# Reshaping a minibinder for holo-[acyl-carrier-protein] synthase

The surface this binder covers on holo-[acyl-carrier-protein] synthase, an enzyme from Gammaproteobacteria, is mostly helical, with a short stretch of strand and a loop alongside. It offers hydrophobic phenylalanines and isoleucines, positively charged arginines and a few acidic side chains.

Target sequence: MAIIGLGTDIAEIERIEKALARSGEPFAQRILSEEEMAKFSQLKLQGRYLAKRFAVKEAASKALGTGIAKGVTFHDFSISNDELGKPVLALTGTAKQIADAMGVNHIHLSISDERHYAVATVIFES

Starting binder, 85 residues: MKAAQRLVVLAYEKNPNSAEDREKIYIEFAKAVDSGELKEKGDIALFAVWLMRRGFSKDYLRKVVARLKAAFSELNDEFFDFLDL

Co-folded model of the target and the binder:
Amino acid sequence: MAIIGLGTDIAEIERIEKALARSGEPFAQRILSEEEMAKFSQLKLQGRYLAKRFAVKEAASKALGTGIAKGVTFHDFSISNDELGKPVLALTGTAKQIADAMGVNHIHLSISDERHYAVATVIFES
Amino acid sequence: MKAAQRLVVLAYEKNPNSAEDREKIYIEFAKAVDSGELKEKGDIALFAVWLMRRGFSKDYLRKVVARLKAAFSELNDEFFDFLDL
Repeated sequence: MAIIGLGTDIAEIERIEKALARSGEPFAQRILSEEEMAKFSQLKLQGRYLAKRFAVKEAASKALGTGIAKGVTFHDFSISNDELGKPVLALTGTAKQIADAMGVNHIHLSISDERHYAVATVIFES
Repeated sequence: MKAAQRLVVLAYEKNPNSAEDREKIYIEFAKAVDSGELKEKGDIALFAVWLMRRGFSKDYLRKVVARLKAAFSELNDEFFDFLDL
């Protein structure tokens, strides 16, 4: 088993919160999957949630080696929680196809945040 | 692909320090505005945030914002305060 992709990203929470406040749910819809939008709609700290997801999706696209390009979109990534509350990253579409071609069998995700920034790290493992 | 997503991809692929690349992005951006393909506030915010995160200068962002404000009367300096211009 080997690490075959690694990505990290940092998002400024206040900037995402302001963009969301100005443009509303359509801004979030361009970033979040349908499953994530359902959860987003029920949260009080929506901007903080969005900033974390933005950071994860950028980190994941870096781990793929593509960025948000070559057919890979924000909607190719979806984050949920397992039974213990641990965040889990799922890939679909073009991102899934690329990850499968790379030989990805395990995906590791860690999210951390503090007052001003959210940080995400994604590891793809064979 | 929606205009915002197409423009995000283009901005990712191009060099923010290249005048030629900035012009190519601006042309596609202006076409999207003129055709009505880029008009939703969420799409506009995504593109603007993305340009900034990709390292495009504040001067370039001001040019983009000026075009948007000229095209959409409801967009003002308060709407773009997330850019810190």

The binder meets this surface with three helices. Helix 1 lies against the target loop around Ile68, helix 3 covers target Phe27, Phe54 and Phe74, and helix 5 runs past target Arg15 and Arg22.

Each round makes one or more substitutions in the best design so far, called the reference. All structures and binding outcomes here are computed, and only experiments could confirm them.

## Round 1: aspartate 81 to methionine

With aspartate 81 changed to methionine, the binder is predicted to fall far short of the reference. Asp81, in helix 5, forms a salt bridge with target Arg22. Uncharged methionine cannot replace that pairing, which may explain the loss, though the variant has no reliable pose to inspect. Asp81 stays.

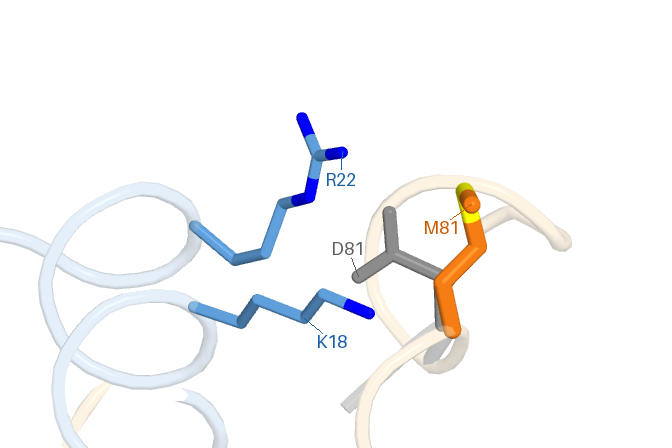
Aspartate 81 to methionine, overlaid on the reference pose near target Lys18 and Arg22, with the old side chain gray, the new one orange and target residues blue. Throughout, dashed lines are the polar contacts of just the one model drawn; only those that persist from model to model count as bonds in the text.

## Round 2: lysine 41 to arginine, phenylalanine 79 to aspartate, aspartate 84 to leucine

The outcome of changing lysine 41 to arginine, phenylalanine 79 to aspartate and aspartate 84 to leucine is a large loss of predicted binding. In the reference, Lys41 in helix 3 rests on target Ser23, Phe79 in helix 5 lies against target Arg22, and Asp84 in the tail pairs with target Arg15.

Giving up both an aromatic contact and a salt bridge could be costly. However, the variant's placement is uncertain, and no single substitution can be blamed. None is kept.

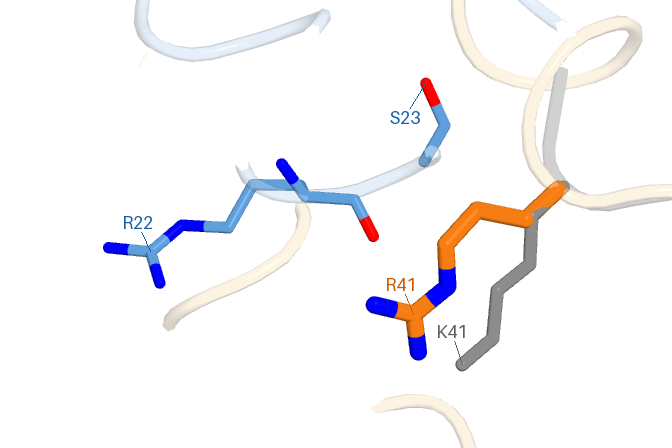
Lysine 41 to arginine, overlaid on the reference pose near target Arg22 and Ser23.

## Round 3: glutamate 40 to glutamine

With glutamate 40 changed to glutamine, the binder is expected to bind about as well as before. This loop glutamate only grazes target Arg30, and glutamine makes no lasting contact. The charge here seems to contribute little, and the reference stands.

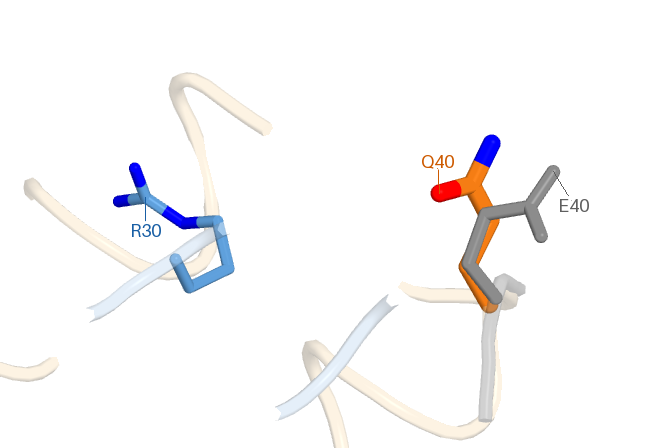
Glutamate 40 to glutamine, with target Arg30.

## Round 4: glycine 42 to lysine

Relative to the reference, glycine 42 to lysine is predicted to strongly disfavor complex formation. Gly42 sits in helix 3, just brushing target Ser23, Pro26 and Phe27. A glycine so close to the target may mark a spot with no room for a long side chain, although the variant gives no dependable structure to confirm this. Gly42 is retained.

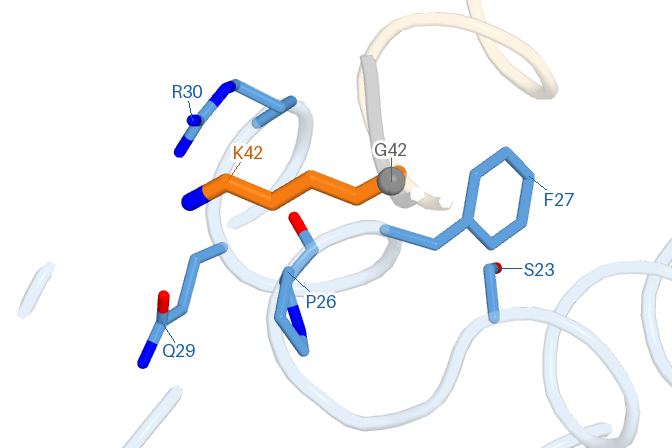
Glycine 42 to lysine, overlaid on the reference pose near target Ser23, Pro26, Phe27, Gln29 and Arg30.

## Round 5: phenylalanine 82 to glutamine

Think of phenylalanine 82 to glutamine as a major downgrade to predicted binding. Phe82, in helix 5, lies against target Lys18 and Ala19 while its backbone hydrogen-bonds to target Arg15. Flexible, polar glutamine is probably a poor stand-in for the ring's broad hydrophobic face. No convincing bound arrangement emerges, and Phe82 stays.

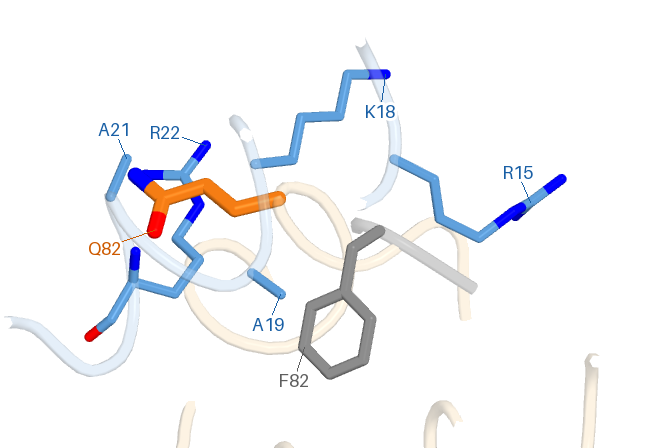
Phenylalanine 82 to glutamine, overlaid on the reference pose near target Arg15, Lys18, Ala19 and Arg22.

## Round 6: valine 9 to alanine

Next is valine 9 to alanine, and predicted affinity improves greatly. Either side chain touches target Ala69 from helix 1, but with alanine in place, binder Glu13 reaches Ala69 too.

Valine branches right beside the backbone and suits a helix less well than alanine does. Removing that branch may steady helix 1 or let it settle better against the target loop. This variant becomes the reference.

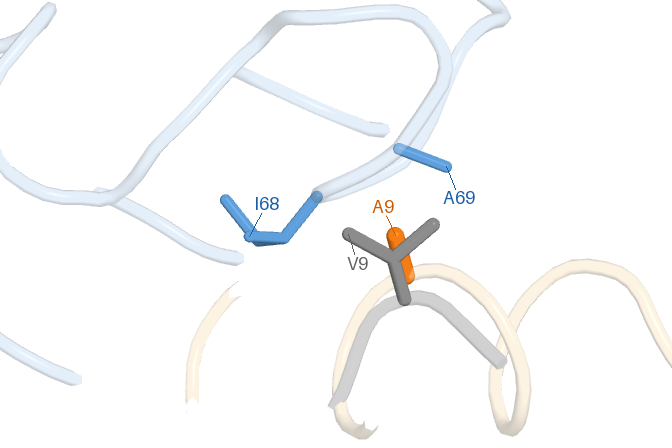
Valine 9 to alanine, with target Ile68 and Ala69.

## Round 7: lysine 2 to aspartate

With lysine 2 changed to aspartate, the binder is predicted to outperform the reference. Lys2, just ahead of helix 1, has no stable partner, whereas Asp2 forms a salt bridge with target Arg30. Binder Asp43 loses its packing against that arginine but keeps its own salt bridge to it. Better charge matching is the likely benefit, and Asp2 is carried forward.

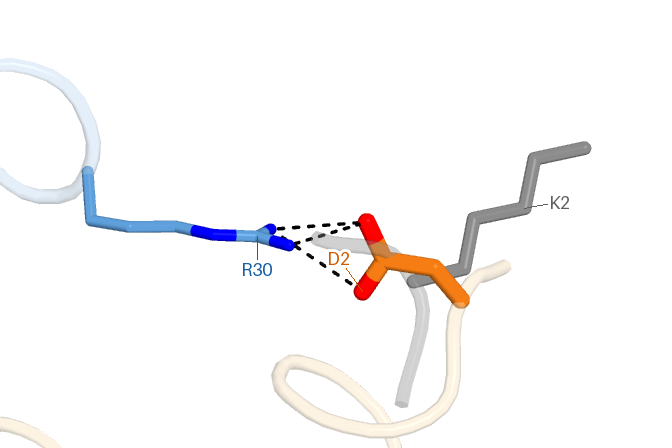
Lysine 2 to aspartate, with target Arg30.

## Round 8: alanine 4 to valine, tryptophan 50 to isoleucine, methionine 52 to phenylalanine

The outcome of changing alanine 4 to valine, tryptophan 50 to isoleucine and methionine 52 to phenylalanine is a gain in computed binding. In helix 1, Val4 leans on target Arg30, which alanine hardly reaches. In helix 3, Ile50 keeps tryptophan's contacts with target Phe54 and Phe74 but gives up those with Glu58 and Ile68. Phe52 lies against target Arg15, as methionine does.

Other contacts shift too. Binder Tyr12 trades target Thr66 for Ile68, and binder Val49 picks up target Phe27. Binder Leu46 loses target Phe74, and binder Arg54 loses a salt bridge to target Glu58. A smaller residue at position 50 may let the surfaces fit differently, but the gain belongs to the group. All three substitutions enter the reference.

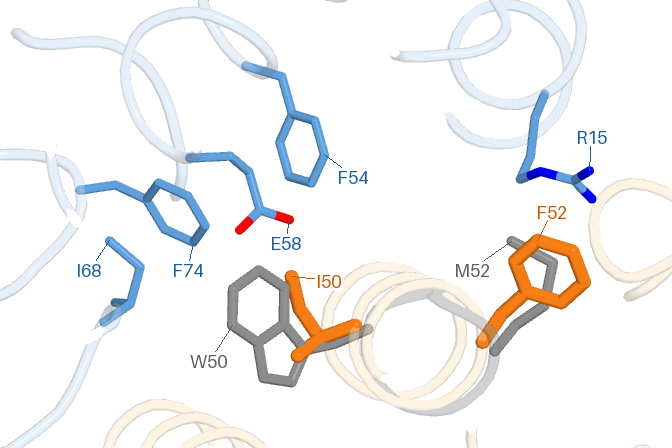
Tryptophan 50 to isoleucine and methionine 52 to phenylalanine, with target Arg15, Phe54, Glu58, Ile68 and Phe74.

## Round 9: aspartate 43 to serine, leucine 46 to valine, phenylalanine 82 to glutamine

With aspartate 43 changed to serine, leucine 46 to valine and phenylalanine 82 to glutamine, the binder is expected to bind far worse. In helix 3 of the reference, Asp43 pairs with target Arg30, and Leu46 nestles against target Phe27, Arg30 and Ile31. Binder Phe82 covers target Arg15, Lys18 and Ala19.

The variant cannot be placed reliably. Gln82 is already very damaging alone in round 5, so this result says little about losing the charge at 43 or shortening 46. All three are dropped.

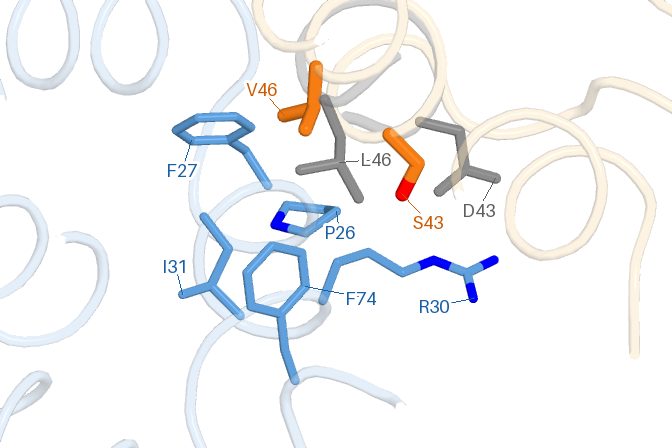
Leucine 46 to valine and aspartate 43 to serine, overlaid on the reference pose near target Pro26, Phe27, Arg30, Ile31 and Phe74.

## Round 10: leucine 46 to phenylalanine

Relative to the reference, leucine 46 to phenylalanine seems to leave modelled complex formation unaffected. The ring keeps leucine's partners and extends to target Phe74, while binder Gln5 gains a contact with target Thr73. Binder Arg53, however, loses its salt bridge to target Glu58. These changes may cancel out, and Leu46 stays.

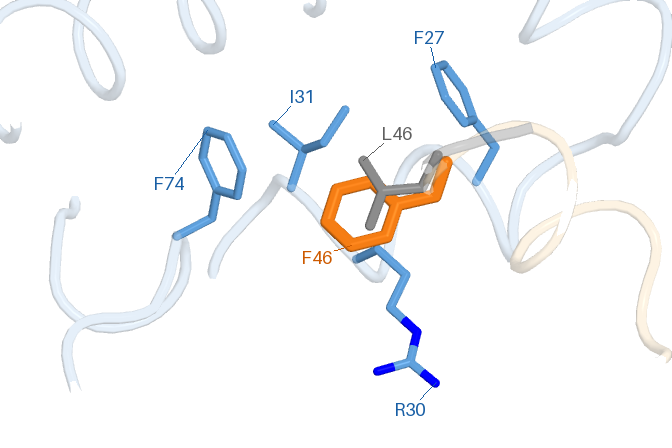
Leucine 46 to phenylalanine, with target Phe27, Arg30, Ile31 and Phe74.

## Round 11: valine 49 to leucine

Think of valine 49 to leucine as neutral for predicted binding. From helix 3, valine touches target Phe27, and the longer leucine also reaches target Arg15, Ile16 and Phe54. The contacts do not explain why this wider reach brings no benefit. Val49 remains.

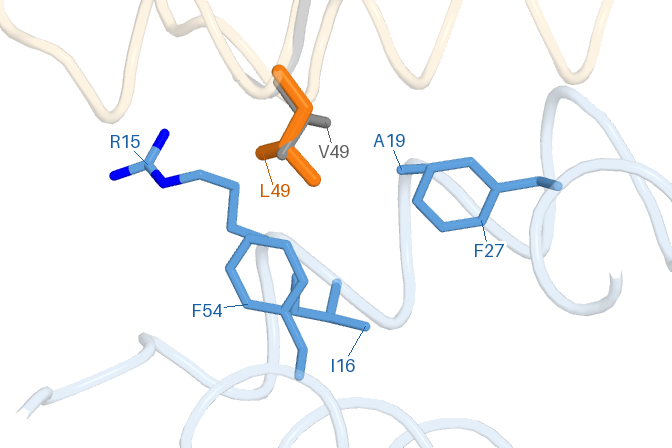
Valine 49 to leucine, with target Arg15, Ile16, Ala19, Phe27 and Phe54.

## Round 12: alanine 66 to serine

Next is alanine 66 to serine, and predicted affinity holds steady. Neither side chain engages the target from this position in helix 4, so the added hydroxyl presumably has little to influence. The reference keeps Ala66.

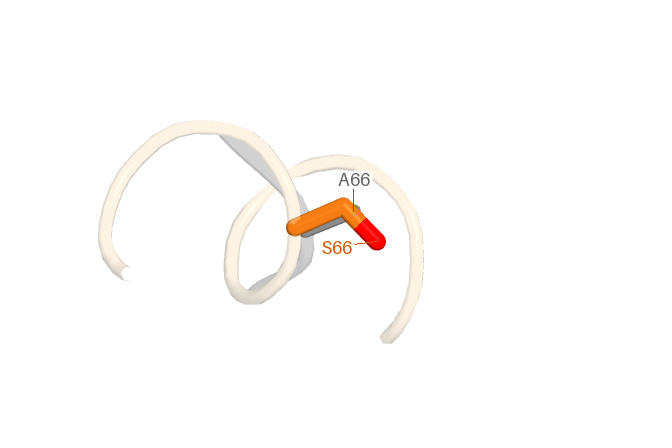
Alanine 66 to serine, with no target residue near enough to draw.

## Round 13: lysine 39 to serine, phenylalanine 52 to tyrosine, phenylalanine 72 to histidine

With lysine 39 changed to serine, phenylalanine 52 to tyrosine and phenylalanine 72 to histidine, the binder is predicted to perform like the reference. Binder positions 39 and 72 lie in loops and have no persistent target contact before or after. Tyr52 still rests on target Arg15 and adds a hydrogen bond to it. Such a bond may gain little if it merely replaces bonds to water. None of the three is adopted.

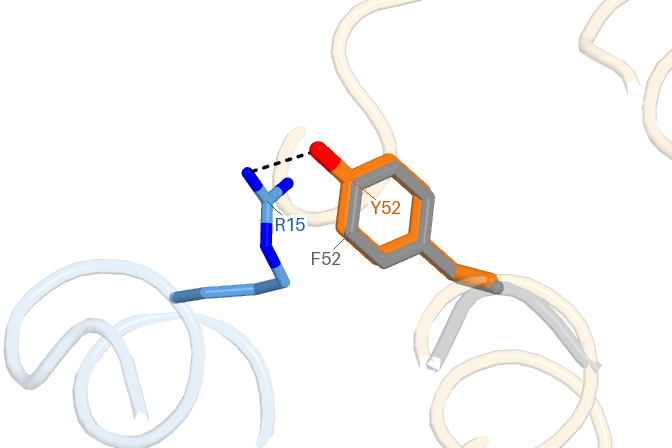
Phenylalanine 52 to tyrosine, with target Arg15.

## Round 14: phenylalanine 82 to tyrosine

The outcome of phenylalanine 82 to tyrosine is no real change in computed binding. Tyrosine preserves the backbone hydrogen bond to target Arg15 and the packing against Arg15, Lys18 and Ala19, and it also reaches target Arg22. Set beside the glutamine result, this suggests that the ring matters and the hydroxyl is optional. Phe82 stays.

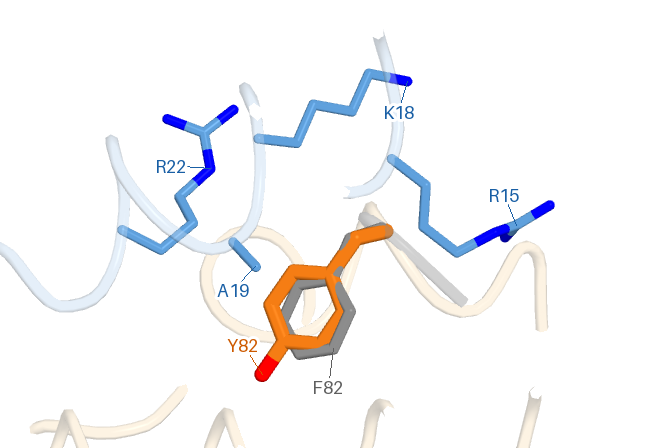
Phenylalanine 82 to tyrosine, with target Arg15, Lys18, Ala19 and Arg22.

## Round 15: alanine 45 to tyrosine

With alanine 45 changed to tyrosine, the binder is expected to bind worse. Ala45, in helix 3, sits against target Phe27. Tyrosine keeps that contact, adds target Lys18 and Ala19, and hydrogen-bonds to the target backbone at Arg15 and Ala19. Binder Asp81 also gains a salt bridge to target Lys18.

The cost appears further along helix 3. Binder Leu46 loses target Ile31, Val49 swaps target Phe27 for Arg15, and Ile50 loses target Phe74. The bulky ring plausibly levers the helix away from its hydrophobic partners. Ala45 is retained.

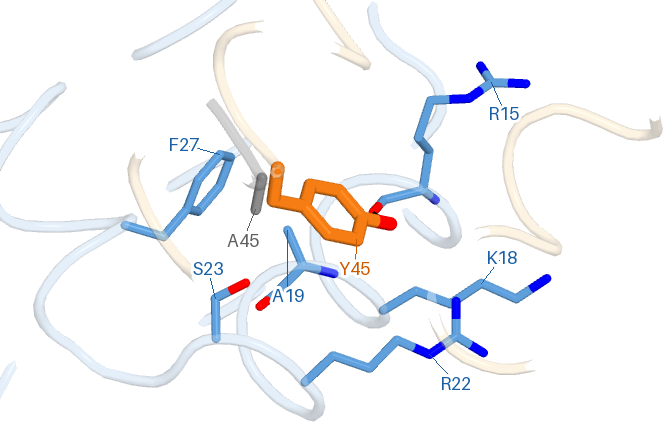
Alanine 45 to tyrosine, with target Arg15, Lys18, Ala19, Arg22, Ser23 and Phe27.

## Round 16: alanine 9 to methionine, glutamate 13 to asparagine, phenylalanine 52 to arginine

Relative to the reference, changing alanine 9 to methionine, glutamate 13 to asparagine and phenylalanine 52 to arginine leaves predicted complex formation about the same. In helix 1, Met9 still meets target Ala69, while Asn13 only skims Ala69 and Lys70. Arg52 replaces packing against target Arg15 with a nearby like charge.

Opposing effects could be hidden here. Still, methionine is large, unbranched and comfortable in helices, so its tolerance hints that valine's drawback at position 9 is shape more than size. The reference is unchanged.

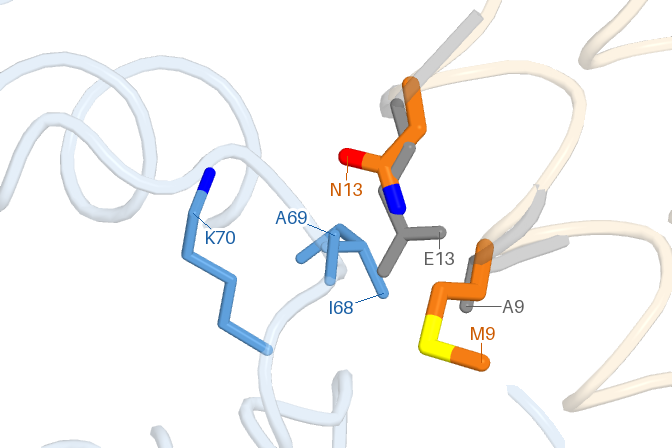
Alanine 9 to methionine and glutamate 13 to asparagine, with target Ile68, Ala69 and Lys70.

## Round 17: valine 4 to alanine

Think of valine 4 to alanine as a neutral substitution for predicted binding. The contact with target Arg30 fades, while binder Gln5 gains target Thr73 and binder Leu46 regains target Phe74. Because this undoes one part of round 8 at no clear cost, that round's gain probably comes from Ile50, Phe52 or both. Val4 stays in the reference.

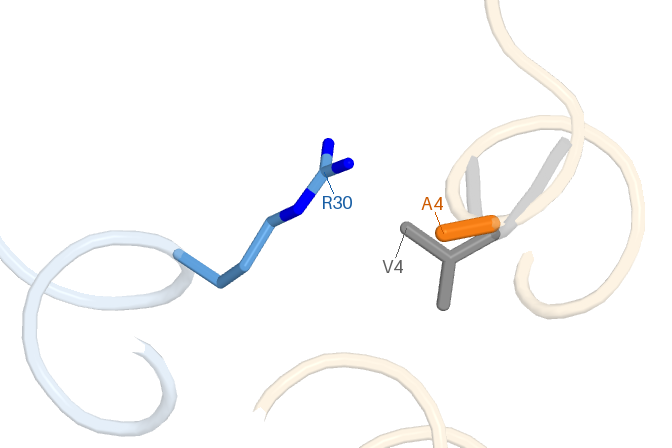
Valine 4 to alanine, with target Arg30.

## The best design

The best design overall is the one from round 8, which is predicted to bind far better than the start. It carries lysine 2 to aspartate, alanine 4 to valine, valine 9 to alanine, tryptophan 50 to isoleucine and methionine 52 to phenylalanine.

Final sequence: MDAVQRLVALAYEKNPNSAEDREKIYIEFAKAVDSGELKEKGDIALFAVILFRRGFSKDYLRKVVARLKAAFSELNDEFFDFLDL

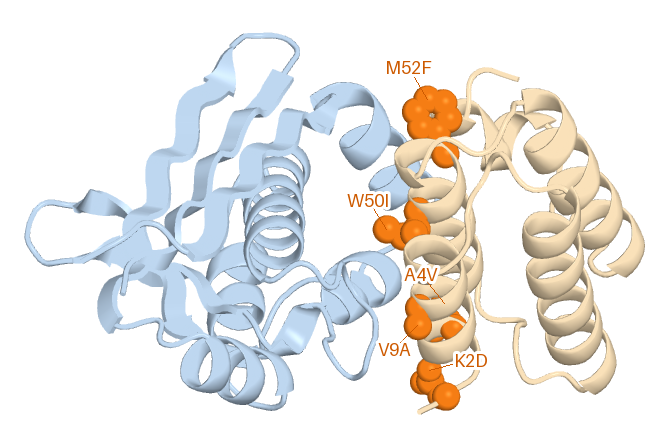
The whole final complex, with the target pale blue, the binder pale orange and the side chains that differ from the start as orange spheres.

## What this target wants from a binder

The predictions favor a hydrophobic face on helix 3, with binder Ala45, Leu46, Val49 and Ile50 covering target Phe27, Ile31, Phe54 and Phe74. Positions 46 and 49 accept larger hydrophobic residues without benefit, while 42 and 45 do best small. On the other helices, they favor an aromatic ring at 82 and a helix-friendly residue such as alanine at 9. Position 52 appears permissive.

Around this core, the favored design answers the target's arginines with acids: Asp2 and Asp43 for Arg30, Glu78 and Asp81 for Arg22, and Asp84 for Arg15. Of these, only Asp2 and Asp81 are tested individually. Binder Arg53 pairs with target Asp9 and Glu58, and binder Tyr12 hydrogen-bonds to Glu58, though neither is varied.

The predictions argue against bulk at binder positions 42 and 45, valine at 9, losing the acid at 81 and losing the ring at 82. They also suggest judging a substitution by the whole interface, since new contacts at one position can come at the expense of its neighbors.